Target, an HPr family phosphocarrier protein from Bacillota: MVSFDYKIKDSMGLHARPVGIMVKASAPYKHTKVTVTHNGASADGKRMFAILGLQVNQGETISVSVEGENEQELADAIRGIFQSENL

Starting nanobody (VHH): QVQLVESGGGLVQAGGSLTLSCVASGRGPGFDFMGWFRQAPGKEREFVAAISTFLGETNYADSVKGRFTISRDDAKNTVYLQMNSLKPEETAVYYCAAGSFFGPFYPGPRNSYWGQGTQVTVSS

Folding the sequences together gives this model.
């Protein structure tokens, strides 16, 4: 299992665009579980609506955990997406 | 600015079917979802269904799962709600909504667009 924390910089918070790109990037990893956690609430990282339902705002921190085949590769990809989207 | 126009509402008997349409038009910020909400007399507006414009991922209120289907025609910038096995308690004004902030479950005054609504009446 690989995990990282990420502090949201985007004024729109954890919003649909970067979440959608993350979900699309995660879909090919059929044997890898992705979980997004905020304040003890968790969402399936392959379900856009679940992640958005966490309602994470600017300045708040999420935890992303990735477990399974190619977990490091996918974790790095997700972090990269957040950075390139200026999330 | 984005305008949303609903159509397809009407009177239908219980157990019947109805298809709602919502056409998005105009200029404005992009939106990441389109969906349907409904409001019965004396009740708060409640979520029915949504579709992501990016991935086509769908989500439904528990009360309509298995009976309603949301779909999108990107070429026509139109979202459809197929409603099957309708029940009298589903009588309401159905609103199309679109937004890019707070996601499809929390359309607020900011970054959300709403249609004028279309009446659906289900008789017993």
């Amino acid at each position: 299992m690989v995990s990282f924390d990420y502090k949201i910089k985007d004024s729109m918070g954890l919003h649909a665009r970067p979440v959608g790109i993350m979900v699309k990037a995660s879909a090919p990893y059929k044997h890898t579980k992705v979980t997004v956690t905020h304040n003890g609430a968790s969402a399936d990282g392959k379900r856009m609506f679940a992640i958005l339902g966490l309602q994470v705002n600017q300045g708040e921190t999420i935890s992303v955990s990735v477990e399974g085949e190619n977990e490091q590769e996918l974790a790095d990809a997700i972090r990269g997406i957040f950075q390139s989207e200026n999330l | 600015q984005v305008q949303l126009v609903e159509s397809g509402g009407g009177l239908v008997q219980a157990g019947g079917s109805l298809t709602l349409s919502c056409v998005a038009s105009g200029r404005g910020p992009g939106f990441d979802f389109m969906g349907w909400f409904r409001q019965a007399p004396g009740k708060e507006r409640e979520f029915v269904a949504a579709i992501s414009t990016f991935l086509g991922e769908t989500n439904y209120a528990d009360s309509v799962k298995g009976r309603f289907t949301i779909s999108r025609d990107d070429a026509k910038n139109t979202v459809y709600l197929q409603m099957n096995s309708l029940k009298p308690e589903e009588t309401a004004v159905y609103y199309c909504a679109a937004g890019s902030f707070f996601g499809p479950f929390y359309p607020g005054p900011r970054n959300s667009y709403w249609g004028q609504g279309t009446q659906v009446t289900v008789s017993s």

The site centred on the target's helical residues Ala16, Arg17, Gly20, Ile21, Val23, Lys24, Met48 and Phe49, with loops alongside. The binder's CDR2 made most of the starting contacts. Its Phe54 and Leu55 covered the stretch from target Gly20 to Lys24, while its Glu57 formed a salt bridge with target Arg47 and hydrogen bonds to the backbone of target Met48 and Phe49.

All structures and changes in binding were computed, and none was confirmed by measurement. Numbering is sequential along each chain, and residues belong to the binder unless marked as the target's. Each mutant was made from the template, the best design up to that point.

## Mutant 1

The variant with p.Gly30Ser and p.Gly103Arg was predicted to bind on par with the template, and neither substitution was kept. Position 30 made no lasting contact either way. Gly103 had only grazed target Leu52, whereas arginine hydrogen-bonded to target Asn57 and the backbone of target Met12. Contacts also shifted around Ser52 and Phe54, with no clear net benefit.

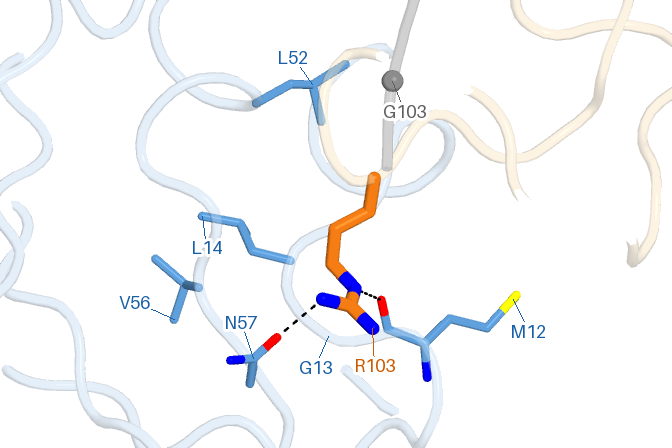
p.Gly103Arg near target Met12, Leu52 and Asn57, with the old side chain gray, the new one orange and target residues blue. Here and below, any dashes link polar atoms that lie close in one sampled model; a bond that most other predictions lack is treated as absent in the text.

## Mutant 2

With p.Pro29Ser and p.Ser52Ile introduced, the template was expected to remain the better binder. Pro29 had no stable contact, but Ser52 rested against target Met48. The mutant could not be placed reliably on the target, perhaps because branched isoleucine needed more room than serine.

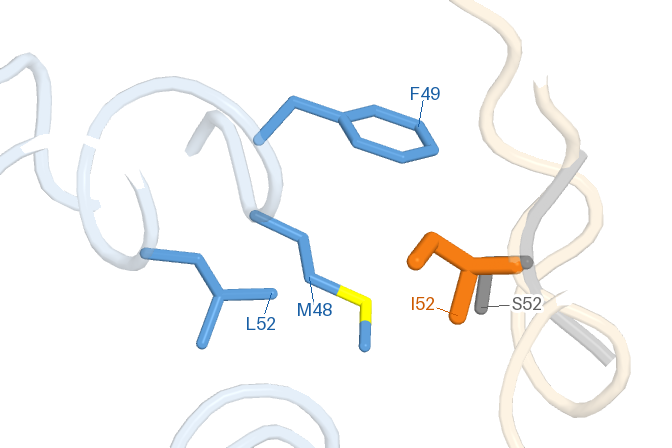
p.Ser52Ile laid onto the template's pose, beside target Met48, Phe49 and Leu52.

## Mutant 3

For p.Phe54Met with p.Gly103Arg, predicted affinity increased, and this mutant became the template. Flexible, nonpolar methionine kept the ring's contacts with target Gly20, Ile21 and Lys24. Arg103 reached further than glycine could, lying against target Gln55 and hydrogen-bonding to target Asn57, while Phe102 gained contact with target Phe49. Arg103 had brought no gain in mutant 1, so Met54 or the pairing may have mattered, but neither substitution was tested alone.

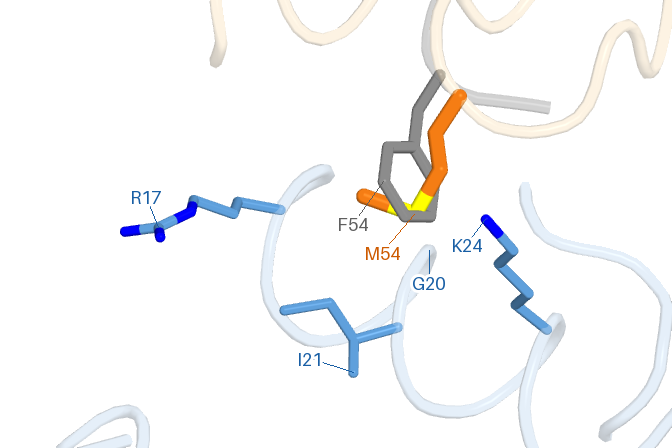
p.Phe54Met among target Arg17, Gly20, Ile21 and Lys24.

## Mutant 4

The variant with p.Gly30Ser and p.Ser52Ile was predicted to bind far more weakly than the new template. No dependable complex emerged. Since Ser30 had been tolerated in mutant 1, suspicion fell on the added bulk beside target Met48.

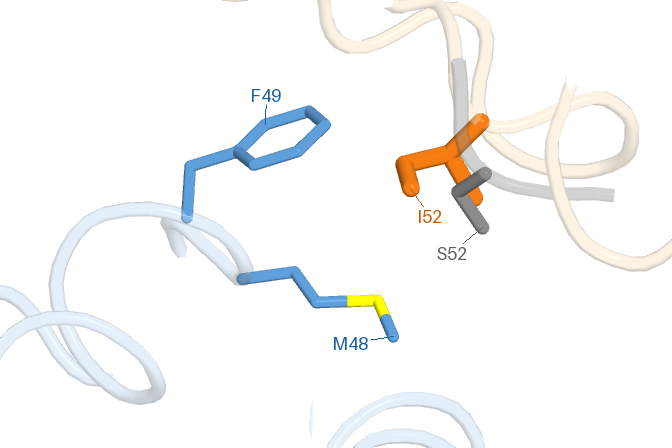
p.Ser52Ile beside target Met48 and Phe49.

## Mutant 5

Against p.Gly30Ser, p.Ser52Ile and p.Ser100Val together, the template was computed to be much the better binder. Ser100 had shared a backbone hydrogen bond with target Ala16. Whether valine preserved it was unknown because the binding mode was uncertain, and the other two substitutions had already fared badly without it.

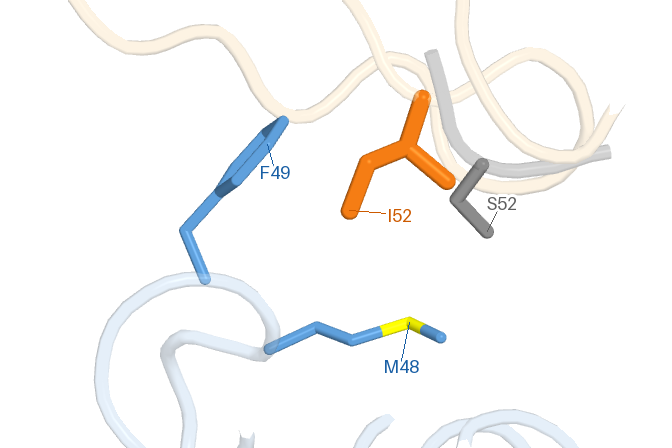
p.Ser52Ile with target Met48 and Phe49.

## Mutant 6

With p.Ser52Tyr and p.Phe102Tyr, modelled affinity decreased. Ser52 had touched target Met48, and Phe102 target Phe49 and Leu52. A ring at 52 could crowd this nonpolar patch, and a hydroxyl at 102 could be costly to bury, but no trustworthy structure was available to check either idea.

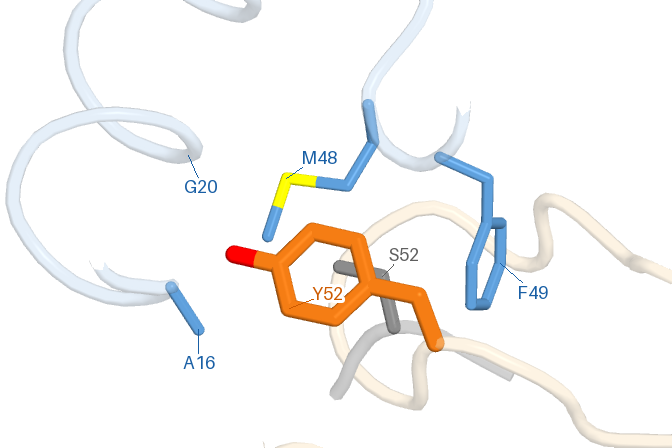
p.Ser52Tyr near target Ala16, Gly20, Met48 and Phe49.

## Mutant 7

The variant with p.Pro29Ser, p.Ser52Ile and p.Pro104Gly was expected to bind far more weakly than the template. It removed two backbone-stiffening prolines, of which only Pro104 had a steady contact, with target Gly53. Its position on the target was unresolved, and Ile52 was again a plausible cause.

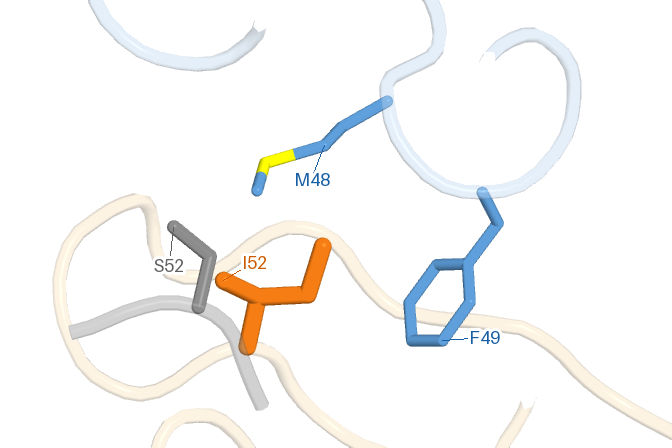
p.Ser52Ile next to target Met48 and Phe49.

## Mutant 8

Given p.Ala50Ser, p.Met54Val and p.Ser100Leu, the template was predicted to stay far ahead. Ala50 had touched target Phe49, Met54 had spanned target Gly20, Ile21 and Lys24, and Ser100's backbone had bonded to target Ala16. Polar serine and shorter valine might cover these surfaces less well, though the new contacts could not be established.

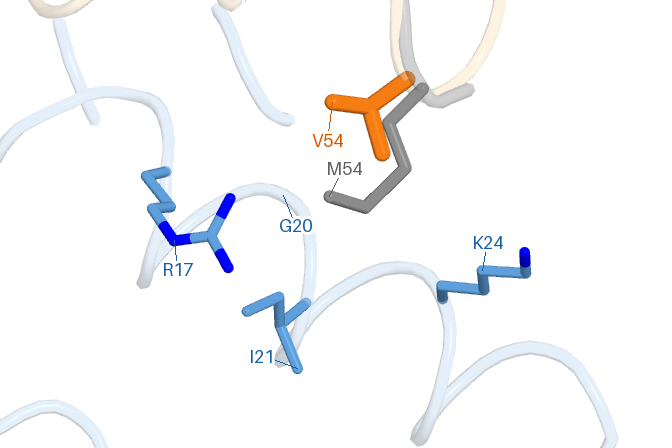
p.Met54Val near target Arg17, Gly20, Ile21 and Lys24.

## Mutant 9

For p.Asp32Tyr, p.Ala50Gly and p.Thr58Ser, computed affinity fell. Asp32 had lain against target Ala16 and Arg17, Ala50 against target Phe49, and Thr58 at the interface's fringe. The mutant found no convincing placement. Losing a negative charge near the arginine, or a methyl group against the ring, may have contributed.

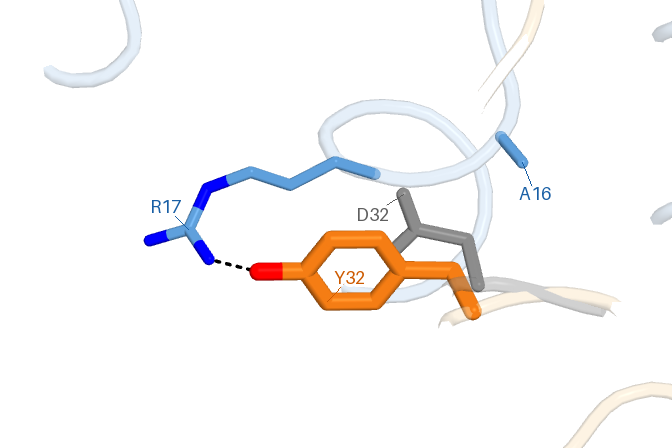
p.Asp32Tyr beside target Ala16 and Arg17.

## Mutant 10

The variant with p.Leu55Pro and p.Thr58Asp was predicted to bind more weakly than the template. Leu55 had contacted target Gly20, Val23, Lys24 and Met48. Compact proline retained only target Val23 and Met48, and neighbouring Met54 also lost target Gly20. Position 58 stayed marginal. Reduced coverage of the helix offered a reasonable explanation, without excluding a cost from Asp58.

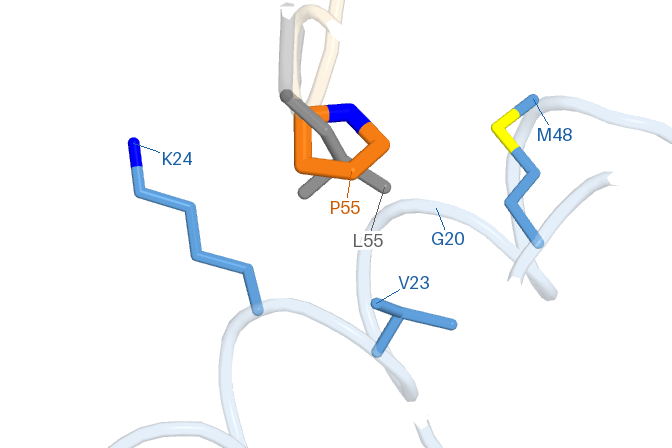
p.Leu55Pro facing target Gly20, Val23, Lys24 and Met48.

## Mutant 11

With p.Asp32Leu and p.Thr58Asp in place, the template was expected to remain the stronger binder. Leu32 kept the contacts with target Ala16 and Arg17, and position 58 went from a faint touch to a backbone hydrogen bond with target Arg47. These contacts did not explain the decline, although both substitutions altered charge near the target's arginines.

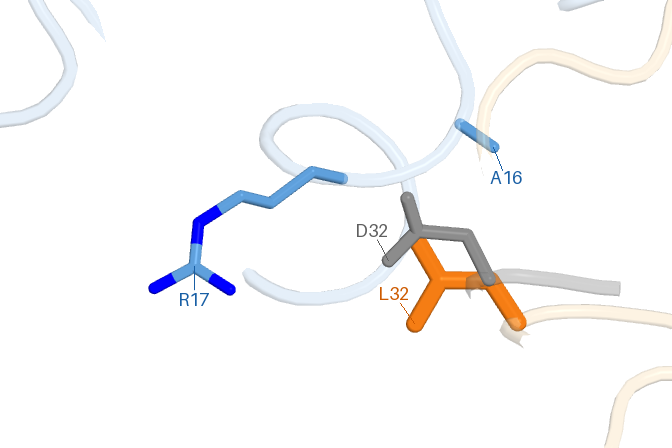
p.Asp32Leu beside target Ala16 and Arg17.

## Mutant 12

For p.Ile51Thr with p.Asn59Asp, predicted affinity dropped sharply. Asn59 had rested on target Phe49, which Ile51 only brushed. The mutant's complex was too uncertain to read. A carboxylate may suit that ring poorly, or threonine may have weakened the support beneath CDR2.

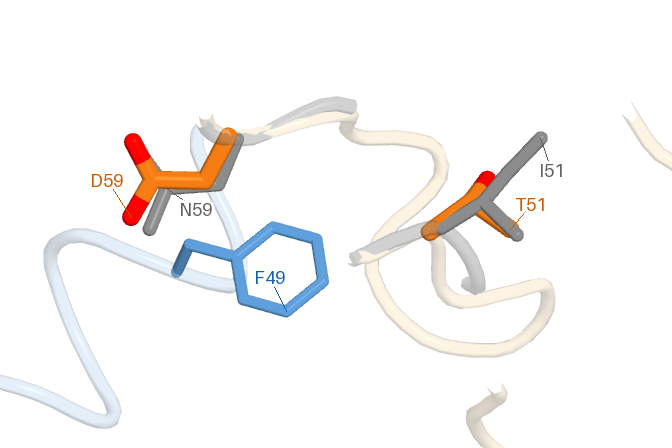
p.Asn59Asp and p.Ile51Thr laid onto the template's pose, near target Phe49.

## Mutant 13

The variant with p.Asp32Pro, p.Leu55Tyr and p.Glu57Gln was computed to bind far more weakly than the template. Its contacts were unresolved, but each substitution carried a risk. Proline constrains the backbone that had lain near target Ala16 and Arg17, tyrosine adds bulk near target Val23, and neutral glutamine cannot make the salt bridge to target Arg47.

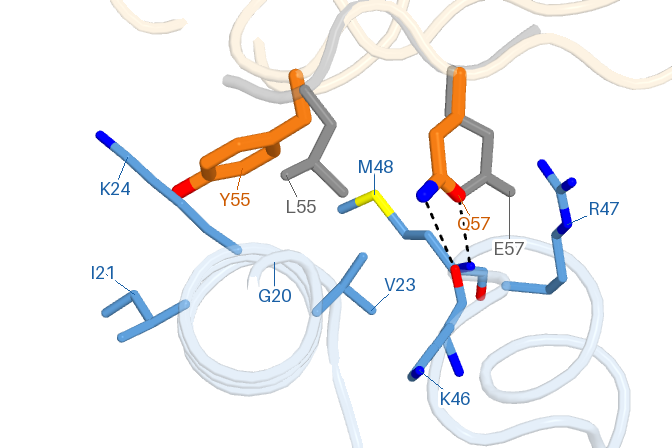
p.Leu55Tyr and p.Glu57Gln near target Gly20, Val23, Lys24, Arg47 and Met48.

## Mutant 14

Against p.Ser52Phe with p.Phe102Asp, the template was predicted to be by far the better binder. No credible binding mode appeared. Bulk had again replaced the serine beside target Met48, and a charge had replaced the ring touching target Phe49 and Leu52. Either could have disrupted that patch.

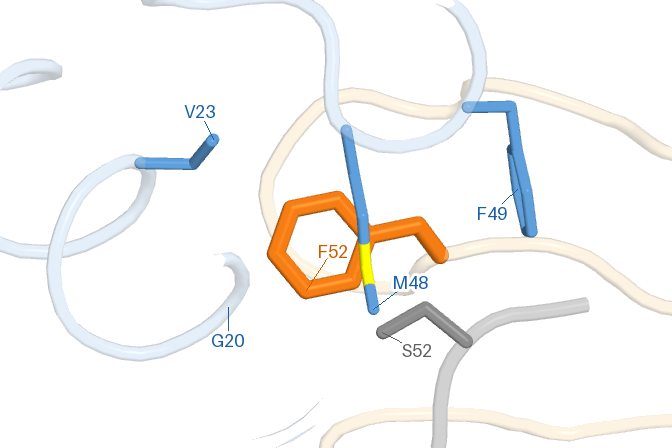
p.Ser52Phe among target Gly20, Val23, Met48 and Phe49.

## Mutant 15

With p.Phe102Leu and p.Arg103Gln, modelled affinity roughly matched that of the template, which was retained. Leu102 lost the contacts with target Phe49 and Leu52. Gln103 lost the hydrogen bond to target Asn57 and only skimmed target Gln55. The unchanged outcome suggested that these CDR3 contacts were dispensable.

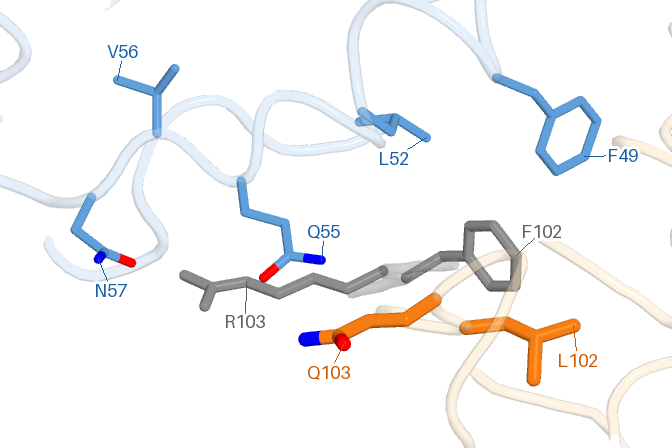
p.Arg103Gln and p.Phe102Leu near target Phe49, Leu52, Gln55 and Asn57.

## Mutant 16

The variant with p.Glu57Gly, p.Thr58Ile and p.Arg103Thr was expected to bind far more weakly than the template. It could not be positioned with confidence. Thr58 had been peripheral and Arg103 had seemed replaceable, so the likeliest cause was losing Glu57's bonds to target Arg47, Met48 and Phe49, though that loss was not isolated.

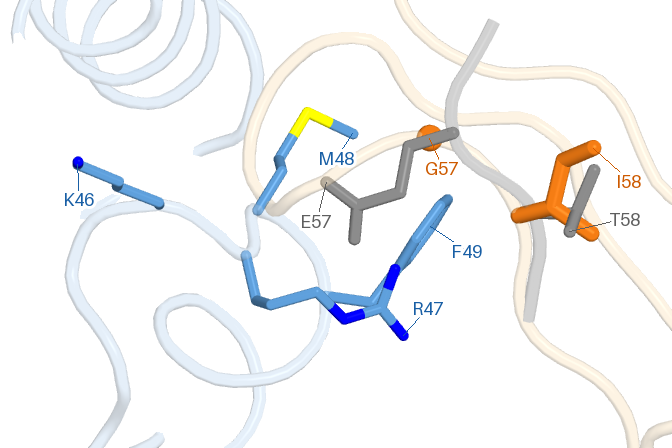
p.Glu57Gly and p.Thr58Ile laid onto the template's pose, beside target Lys46, Arg47, Met48 and Phe49.

## Mutant 17

Given p.Leu55Tyr and p.Phe101Leu, the template was predicted to remain the better binder. Phe101 had scarcely reached target Met12, whereas Leu55 sat among target Gly20, Val23, Lys24 and Met48. As in mutant 13, no reliable complex formed, hinting that tyrosine fitted poorly there.

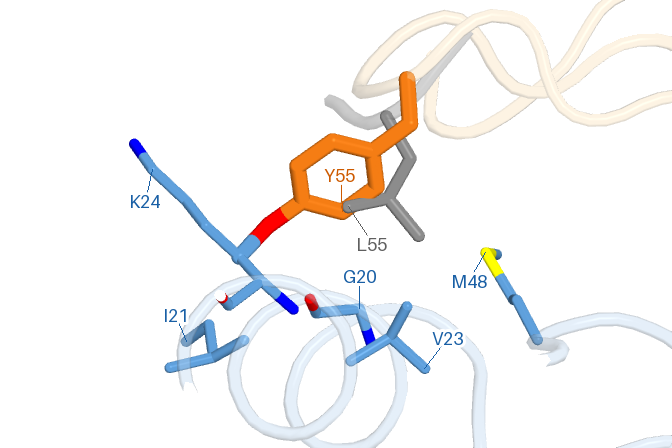
p.Leu55Tyr among target Gly20, Ile21, Val23, Lys24 and Met48.

## Mutant 18

For p.Phe33Leu, p.Phe101Gly and p.Pro104Gly, predicted affinity rose greatly, and all three entered the template. Phe33 had made no stable contact, but leucine met the nonpolar target residues Ala16, Met48 and Phe49. Position 101 still only grazed target Met12, and position 104 exchanged target Gly53 for light contact with target Leu52 and Gln55.

Phe105 took over from Phe102 against target Phe49, and Arg103 left target Gln55. The glycines may have let CDR3 rearrange while the smaller leucine settled in, but the gain could only be credited to the group.

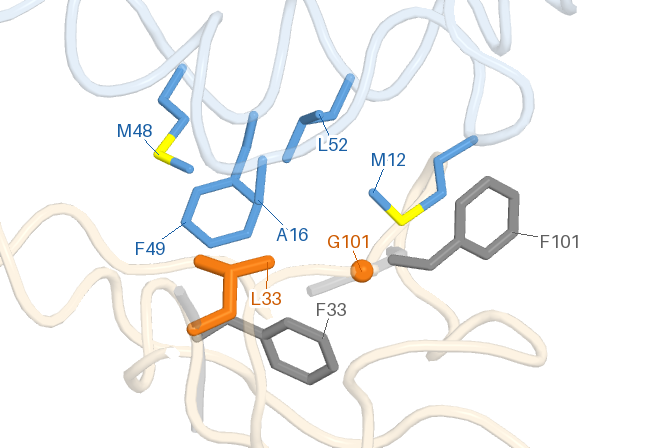
p.Phe33Leu and p.Phe101Gly near target Met12, Ala16, Met48, Phe49 and Leu52.

## Mutant 19

The variant with p.Pro29Ser, p.Met34Val and p.Ser52Ile was computed to bind far more weakly than the new template. Pro29 had lightly touched target Arg17, Met34 had no steady contact, and Ser52 only brushed target Met48 and Phe49. The mutant had no dependable placement, consistent with space at 52 remaining tight.

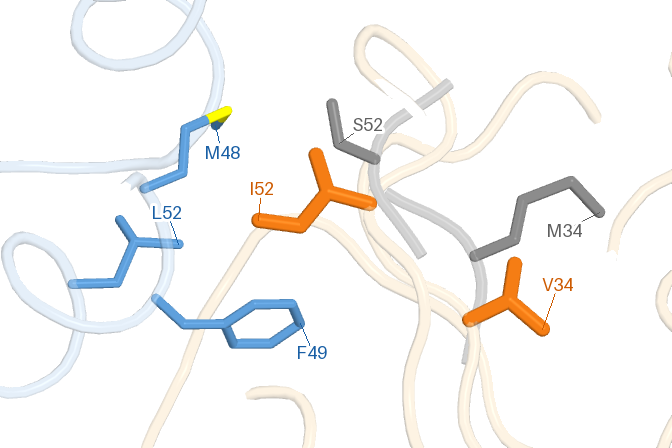
p.Ser52Ile and p.Met34Val with target Met48, Phe49 and Leu52.

## The resulting design

Mutant 18 was the overall best, predicted to bind far better than the start, with a moderately confident interface. It carried p.Phe33Leu, p.Phe54Met, p.Phe101Gly, p.Gly103Arg and p.Pro104Gly.

Final sequence: QVQLVESGGGLVQAGGSLTLSCVASGRGPGFDLMGWFRQAPGKEREFVAAISTMLGETNYADSVKGRFTISRDDAKNTVYLQMNSLKPEETAVYYCAAGSGFRGFYPGPRNSYWGQGTQVTVSS

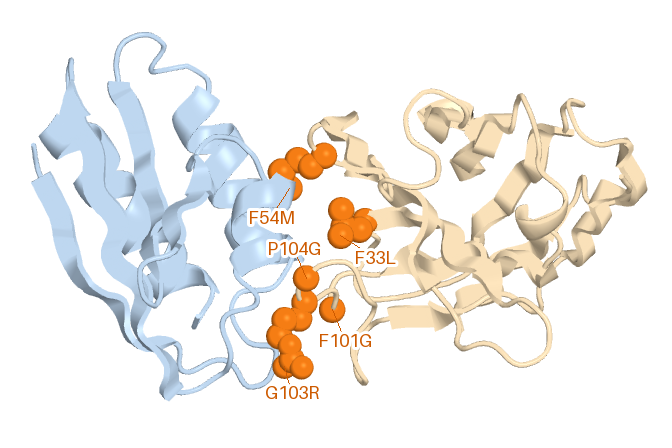
The final complex, with the target pale blue, the binder pale orange and side chains that differ from the start as orange spheres.

The predictions favored nonpolar coverage of the target's helices: Leu33 against target Ala16, Met48 and Phe49, and Met54 and Leu55 along target Gly20 to Lys24. Small Ala50, neutral Asn59 and aromatic Phe105 surrounded target Phe49. They also favored keeping the acidic Glu57 at target Arg47 and Asp32 near target Arg17. CDR3 was more adaptable, accepting glycines at 101 and 104 alongside Leu33. In the final model, its backbone bonded to target His15 and Ala16, while Arg103 reached target Asn57 and Arg110 reached target Ser11 and Met12.

The most consistent warning was to keep position 52 small, since every mutant with isoleucine, phenylalanine or tyrosine there lost predicted affinity. The predictions also disfavored replacing Glu57, Asp32 or Ala50, placing proline or tyrosine at 55, and placing aspartate at 58 or 59. Because substitutions always came in groups, each of these preferences remained an inference.